Fitting a helical minibinder to a winged helix-turn-helix regulator

A lone phenylalanine lay amid the binding site of the target, a winged helix-turn-helix transcriptional regulator. Around its ring ran a helical surface of aliphatic side chains, bordered by charged ones.

Target sequence: MTKIEEVLEYVRSNTHATNKEISEDLKIGDGVVRVYINRLKDKGYIEKVGSEYKVLKEMPVNKSSYKQEIIKEMLEVYMDDFREIKVINEKIRVGELIIRLVDKL

Starting minibinder, 79 residues: GEEEEEEEEFEEFLRKSKTPEELKEAIEEAFLELKEVYEKLMKEGGDDEEYTKVYEKAYDRFMKLLEAFMAYIKAEEEQ

Backbone model:
């Protein structure tokens, strides 16, 4: 999960969170927290009414950093396999899996 | 000759600024070429020196494009 996604989830669970609380609990610098909060507001993910945050929409699941990290790790593993595999039919199959992973990124 | 021109064109492509979609298209094309060479090798047993050279070239291009793509997406995370 990216840092900005962690901030969104924190605010979802802690609607009265201050930037200081976010900074301390997530171990993110105060200035970075402020940037992330402003970015989330500007893109329409959150709104602050008085002292309370309201989450207005979810980040796209198909672009979550978690899935992207897994796909990148899989791609690195399959590239290593492709370098080492000697049986041509197996190389072709691994190559096709590589193409599918590239397409998801 | 013609081989040297192709290699220079490929190296020029690698040096240019590219979008992720351009890299993906190039990767897919390189894989199709490599797959064709692999299929010929399976038919003929892989002993032909000419096929070995074409195979190594296609393999190197596919891998270089993949490595460029991985470097691109890792750099994008930092920006």
């Amino acid at each position: 999960m990216t840092k900005i996604e962690e901030v969104l989830e924190y605010v979802r669970s802690n609607t009265h969170a201050t930037n200081k609380e976010i900074s301390e609990d997530l171990k993110i610098g105060d200035g970075v927290v402020r940037v992330y909060i402003n970015r989330l507001k500007d893109k329409g993910y959150i709104e602050k009414v008085g002292s309370e945050y309201k989450v207005l929409k979810e980040m796209p699941v198909n672009k979550s950093s978690y899935k992207q990290e897994i796909i990148k790790e899989m791609l690195e593993v399959y590239m290593d396999d492709f370098r080492e595999i000697k049986v041509i039919n197996e190389k072709i199959r691994v190559g096709e899996l590589i193409i599918r992973l590239v397409d998801k990124l | 000759g013609e081989e040297e021109e192709e290699e220079e064109e490929f190296e020029e492509f690698l040096r240019k600024s590219k979008t992720p979609e351009e890299l993906k298209e190039a990767i897919e094309e390189a894989f199709l070429e490599l797959k064709e060479v692999y299929e010929k090798l399976m038919k003929e047993g892989g002993d032909d020196e000419e096929y070995t050279k074409v195979y190594e070239k296609a393999y190197d291009r596919f891998m270089k494009l993949l490595e460029a793509f991985m470097a691109y997406i890792k750099a994008e995370e930092e920006q």

Every structure and binding outcome here was predicted by computation, and none was measured.

At the start, the binder met the target with its second and third helices. Binder Leu34, Tyr59, Phe62 and Met63 gathered around that phenylalanine, target Phe82, while binder Leu66, Phe69 and Met70 covered the adjoining hydrophobic stretch. Each candidate was made from the incumbent, the best design so far, and compared with it.

Consider I27V in helix 2 with E77I in helix 3. Relative to the starting design, predicted affinity was lowered. Binder Glu77 had formed a salt bridge with target Lys72, whereas isoleucine lay against target Gln68 and offered no charge. Binder position 27 only grazed the target with either side chain. The broken bridge and some lost packing along helix 3 may explain the decline, but neither replacement was tested alone. Both were discarded.

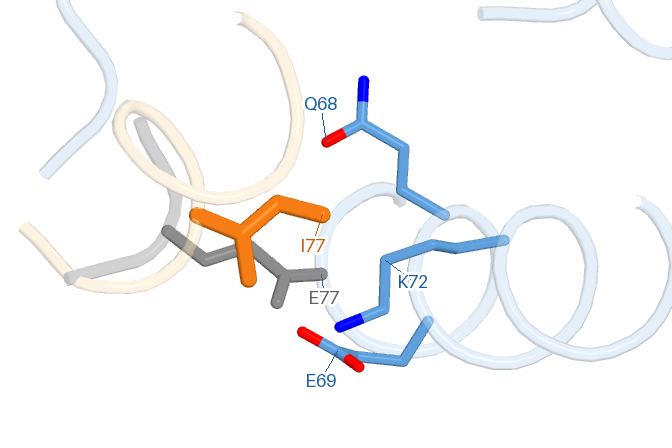
E77I with the old binder laid onto the new pose, showing the old side chain in gray, the new one in orange, and target Gln68, Glu69 and Lys72 in blue. Throughout, dashed lines are the polar contacts of just the one model drawn; the text goes by what most predictions agree on, which may be fewer bonds.

With Y59E and L66Q, both in helix 3, computed binding came out weaker than for the incumbent. Binder Glu59 kept the tyrosine's contacts with target Phe82 and Lys91 and added a salt bridge to the lysine. Binder Gln66 still met target Met79 and Ile98. Burying a polar amide against such greasy partners may have cost more than the bridge returned, and the starting design stayed.

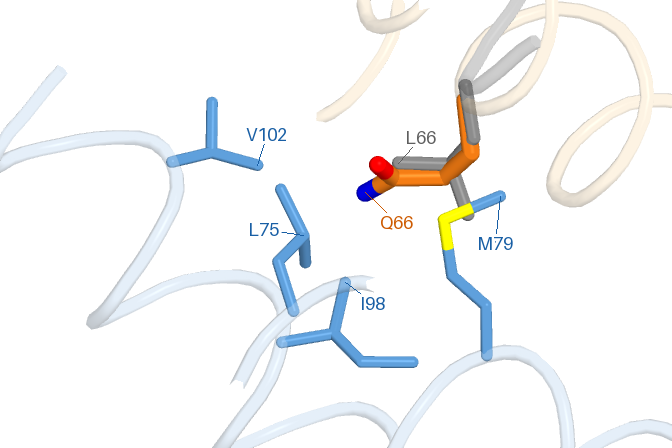
L66Q beside target Leu75, Met79, Ile98 and Val102.

All told, the Y38A candidate was predicted to bind the target more strongly. On helix 2, binder Tyr38 had touched target Ile88, Lys91 and Ile92, while alanine reached only Ile92. The contacts alone did not explain the gain, though the bulky ring may have crowded this end of the interface. The candidate became the incumbent.

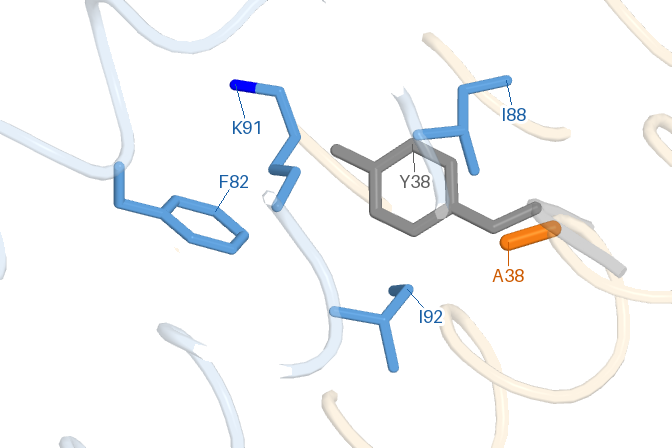
Y38A with target Phe82, Ile88, Lys91 and Ile92.

Modeling suggested that, upon F31N, the binder lost affinity for the target. From helix 2, binder Phe31 had spread across target Ile92, Gly95, Glu96 and Ile99, and asparagine retained only Ile99. A glycine leaves a hollow on a helix that a flat ring can cover, and losing that cover probably mattered in this design. The phenylalanine was kept.

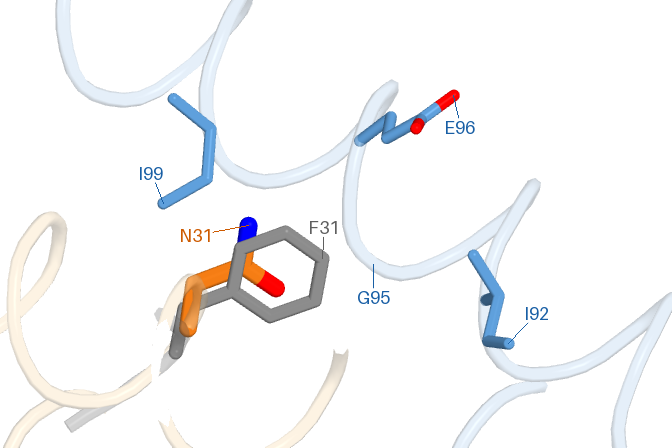
F31N facing target Ile92, Gly95, Glu96 and Ile99.

Under Y51K and Y59S, both in helix 3, predicted affinity moved upward. Binder position 51 made no lasting target contact before or after. Binder Tyr59 had rested on target Phe82, whereas serine only brushed Phe82 and Lys91. Meanwhile, binder Phe62 reached target Gly95, and binder Met63 regained target Met79. Removing bulk may have let the helix settle, although the credit could not be divided between the replacements. Both joined Y38A in the incumbent.

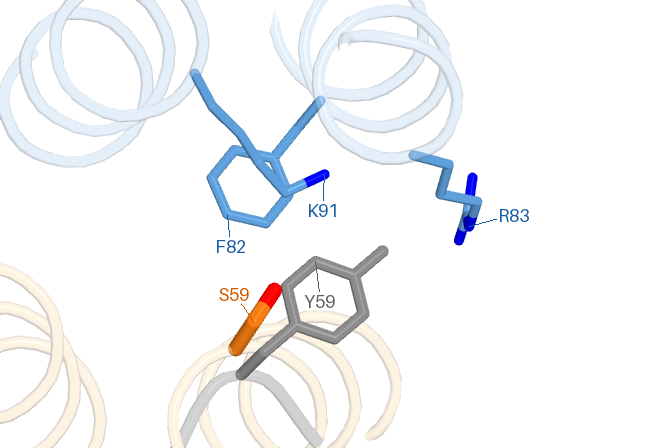
Y59S near target Phe82, Arg83 and Lys91.

The short version for Y55F and L66M in helix 3: likely no change in predicted binding. Binder Phe55 kept the tyrosine's contact with target Ile88 and added Lys91. Binder Met66 kept target Met79 and Ile98 and extended to Val102. These conservative replacements preserved hydrophobic character, but their extra contacts brought no evident benefit, and neither was adopted.

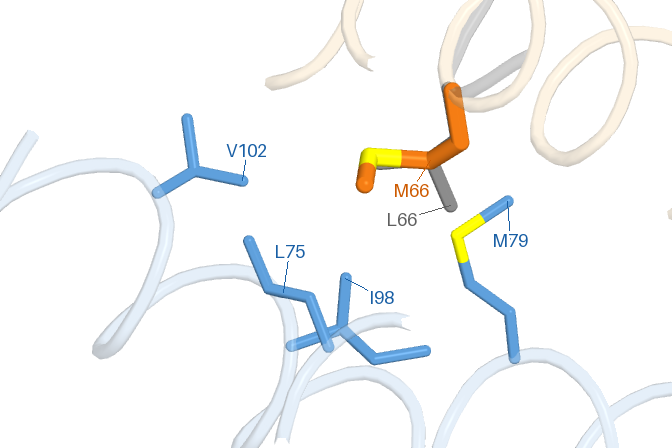
L66M among target Leu75, Met79, Ile98 and Val102.

Consider A38I in helix 2 with F62L in helix 3. Relative to the incumbent, modeled affinity was sharply lowered. Binder Phe62 had spanned target Phe82, Gly95 and Ile99, but leucine held only Phe82. Binder Ile38 touched target Ile88 as well as Ile92, yet binder Leu41 and Met42 lost Ile88, and binder Leu34 lost Ile92. The branched side chain may have displaced its neighbors while the leucine left the center underfilled. Either could have dominated, and the pair was rejected.

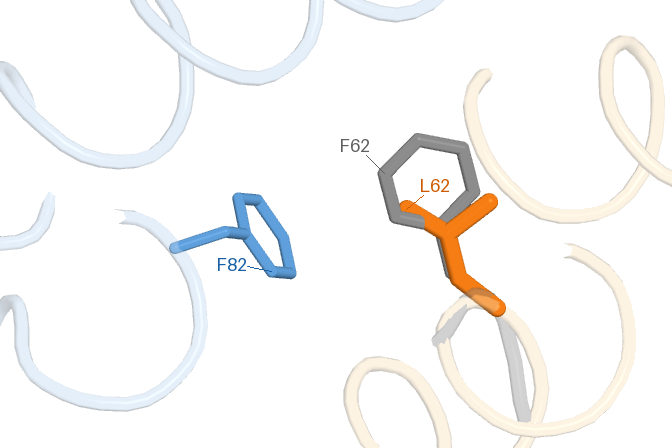
F62L beside target Phe82, with the old binder laid onto the new pose.

With M63L and I73E in helix 3, predicted binding came out about equal to the incumbent's. Binder Leu63 stayed on target Phe82 and Arg83 but lacked the methionine's contact with Met79. At binder position 73, glutamate gave up target Leu105 and formed a salt bridge with target Lys72, which isoleucine had simply leaned against. Charge pairing may have offset lost packing. The incumbent stood.

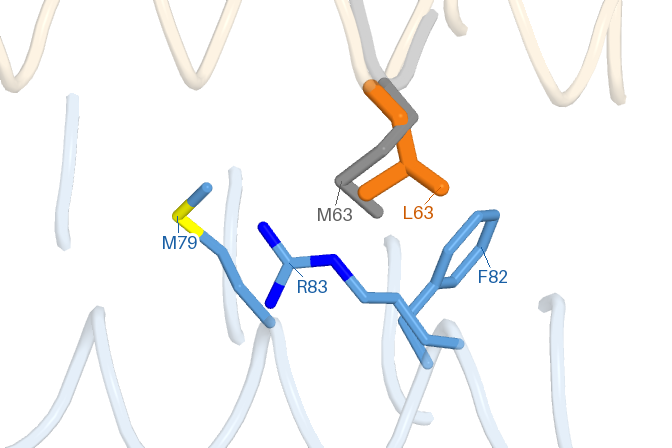
M63L with target Met79, Phe82 and Arg83.

All told, F31N, now tried in a binder carrying Lys51 and Ser59, was predicted to bind about as well as the incumbent. Asparagine again kept target Ile99 and shed Ile92, Gly95 and Glu96, but this time binder Lys35 came to lie against Glu96. That may have compensated, and the differing outcomes suggested that the ring's value depended on the rest of the binder. The replacement was not carried forward.

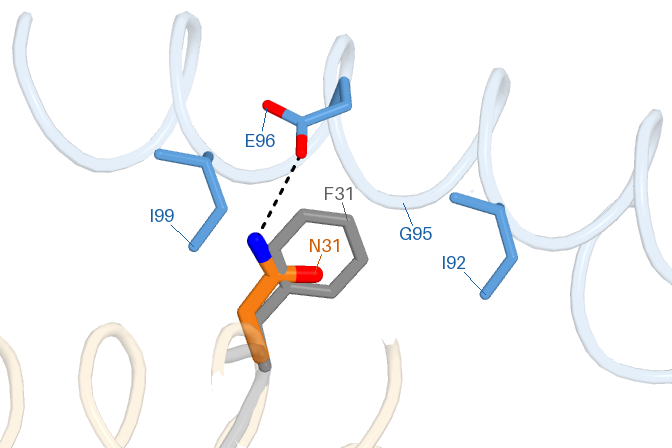
F31N alongside target Ile92, Gly95, Glu96 and Ile99.

Modeling suggested that, upon P20K and I73L, the binder gained affinity for the target. Binder Pro20, early in helix 2, had made no persistent target contact. Lysine lay against Leu105, the last residue of the target sequence, and hydrogen-bonded to its backbone. On helix 3, binder Leu73 kept target Lys72 but released Leu105. Binder Phe69 also picked up target Leu75, while binder Lys74 lost its bridge to target Glu76. Lysine's long stem and hydrogen-bonding tip plausibly extended the interface, though its effect was not isolated. Both replacements entered the incumbent.

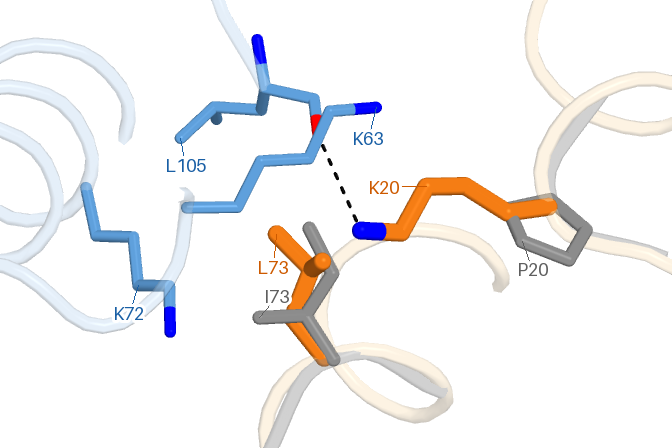
I73L and P20K with target Lys63, Lys72 and Leu105.

Under L34F and K40E in helix 2, computed affinity did not move appreciably. Binder Phe34 added target Lys91 to the leucine's partners, Phe82 and Ile92, but binder Phe31 lost Ile92. Binder position 40 had no steady partner with either charge. The larger ring seemed to redistribute packing without improving it, and the incumbent remained.

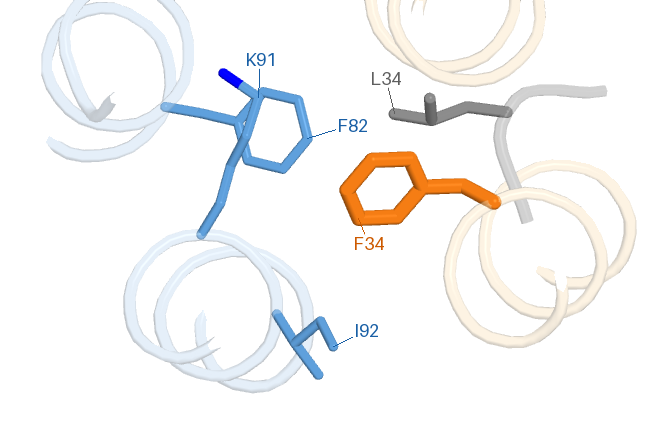
L34F near target Phe82, Lys91 and Ile92.

For S17T with F31N, the prediction in short was likely no change. Binder position 17, in a loop, made no stable target contact as serine or threonine. Binder Asn31 once more held only target Ile99, while binder Lys35 gained both packing and a salt bridge with target Glu96. This fitted the idea that the lysine could make up for the missing ring. Neither replacement was kept.

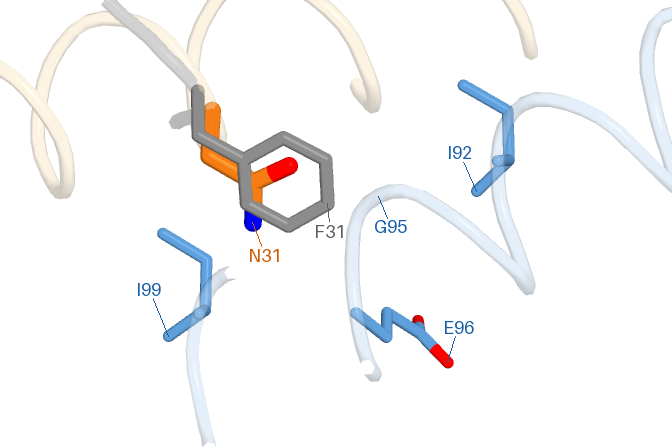
F31N opposite target Ile92, Gly95, Glu96 and Ile99.

Consider M70K in helix 3. Relative to the incumbent, predicted affinity was neither raised nor lowered. Binder Met70 had covered target Leu75, Glu76 and Met79. Lysine kept the latter pair and formed a salt bridge with Glu76, but lost Leu75 and brought its positive charge near target Arg83. Gains and losses apparently canceled on this mixed surface, so methionine stayed.

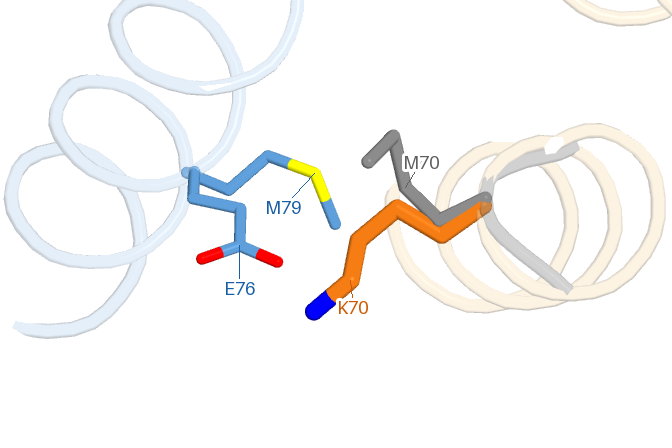
M70K beside target Glu76 and Met79, with the old binder laid onto the new pose.

With L66R and F69L in helix 3, modeled binding came out far weaker than for the incumbent. Binder Arg66 still touched target Met79 and Ile98, but placed a charge against nonpolar partners. Binder Phe69 had reached target Leu75, Val102 and Leu105, whereas leucine met only Val102. Stripping water from the arginine and losing the ring's coverage could both have been costly. New contacts elsewhere did not rescue the candidate, and it was dropped.

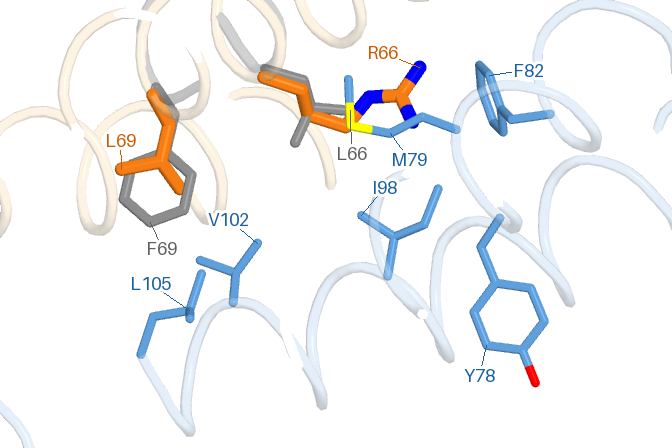
L66R and F69L with target Tyr78, Met79, Phe82, Ile98, Val102 and Leu105, the old binder laid onto the new pose.

All told, the candidate carrying M42I and S59G was expected to bind the target no differently. On helix 2, binder Ile42 kept target Ile88 but lost the methionine's reach to Asn89. On helix 3, binder Gly59 skimmed target Phe82, much as serine had, and no longer brushed Lys91. The surrendered contacts seemed to matter little, and the incumbent was retained.

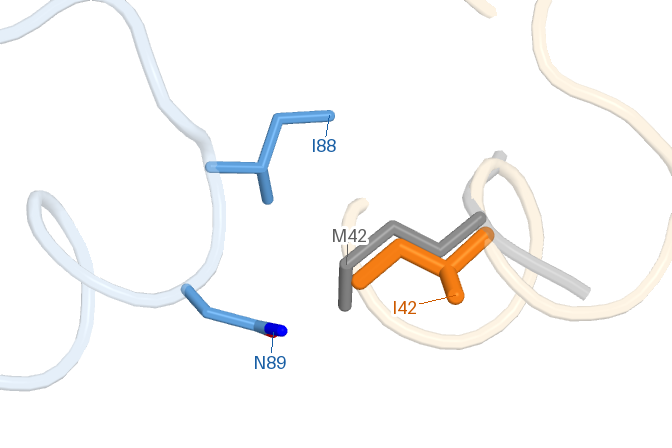
M42I next to target Ile88 and Asn89.

Modeling suggested that, upon S59G and E77D in helix 3, the binder retained its affinity. Binder Gly59 again only grazed target Phe82. Binder Asp77, like the longer glutamate, bridged to target Lys72 while sitting near the like charge of target Glu69. Keeping the acid apparently sufficed at either length. The incumbent did not change.

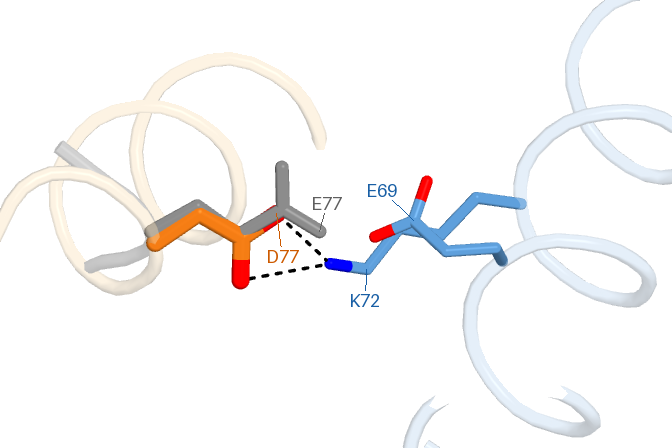
E77D with target Glu69 and Lys72, the old binder laid onto the new pose.

Under M63F and L66K in helix 3, predicted affinity moved steeply downward. Both positions kept their partners: target Met79, Phe82 and Arg83 for binder Phe63, and target Met79 and Ile98 for binder Lys66. However, binder Glu67 lost its salt bridge to target Arg83, and binder Lys24 lost its packing and hydrogen bond with target Asp103. A buried charge at position 66 was again a likely cause, although the rigid ring at 63 may have contributed. The pair was discarded.

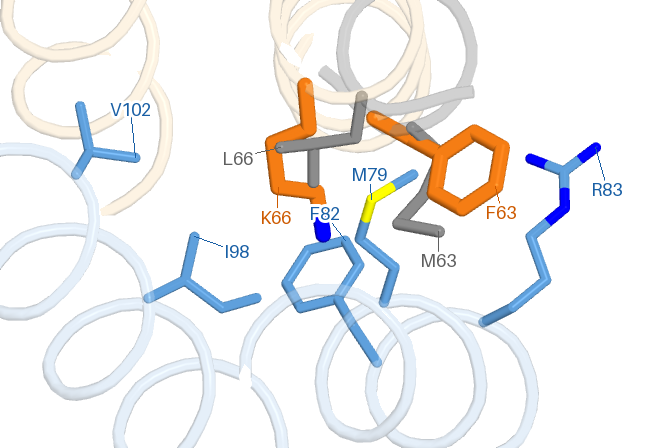
M63F and L66K among target Met79, Phe82, Arg83, Ile98 and Val102.

The best design overall carried P20K, Y38A, Y51K, Y59S and I73L. It was predicted to bind far better than the starting design, and its interface was modeled with confidence.

Final sequence: GEEEEEEEEFEEFLRKSKTKEELKEAIEEAFLELKEVAEKLMKEGGDDEEKTKVYEKASDRFMKLLEAFMAYLKAEEEQ

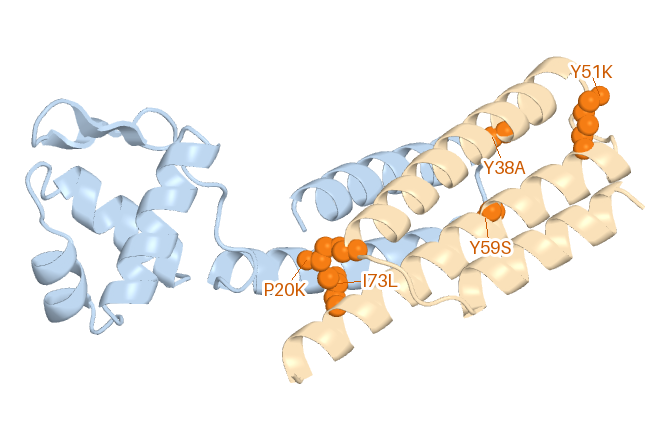
The whole final complex, with the target in pale blue, the binder in pale orange, and side chains that differ from the start as orange spheres.

The predictions favored a hydrophobic binder core: Leu34, Phe62 and Met63 around target Phe82, Leu66 against target Met79 and Ile98, and Phe69 across target Leu75, Val102 and Leu105. Binder position 66 accepted leucine or methionine, while every candidate with a polar or charged residue there fared worse. Candidates that reduced binder Phe62 or Phe69 to leucine fared far worse. All these warnings came from paired replacements. Binder Phe31 was more negotiable, proving dispensable in the models where binder Lys35 gained contact with target Glu96.

Near target Ile88, Lys91 and Ile92, the predictions favored small binder side chains, most clearly alanine at 38 and probably serine or glycine at 59. At the rim, the favored design placed binder Lys20 and Lys24 against the backbone of target Leu105 and Asp103, binder Leu73 against target Lys72, and binder acids at 67 and 77 opposite target Arg83 and Lys72. Extra salt bridges brought no reliable predicted gain, and the models argued against adding bulk at binder position 38 or bringing charge into the hydrophobic center.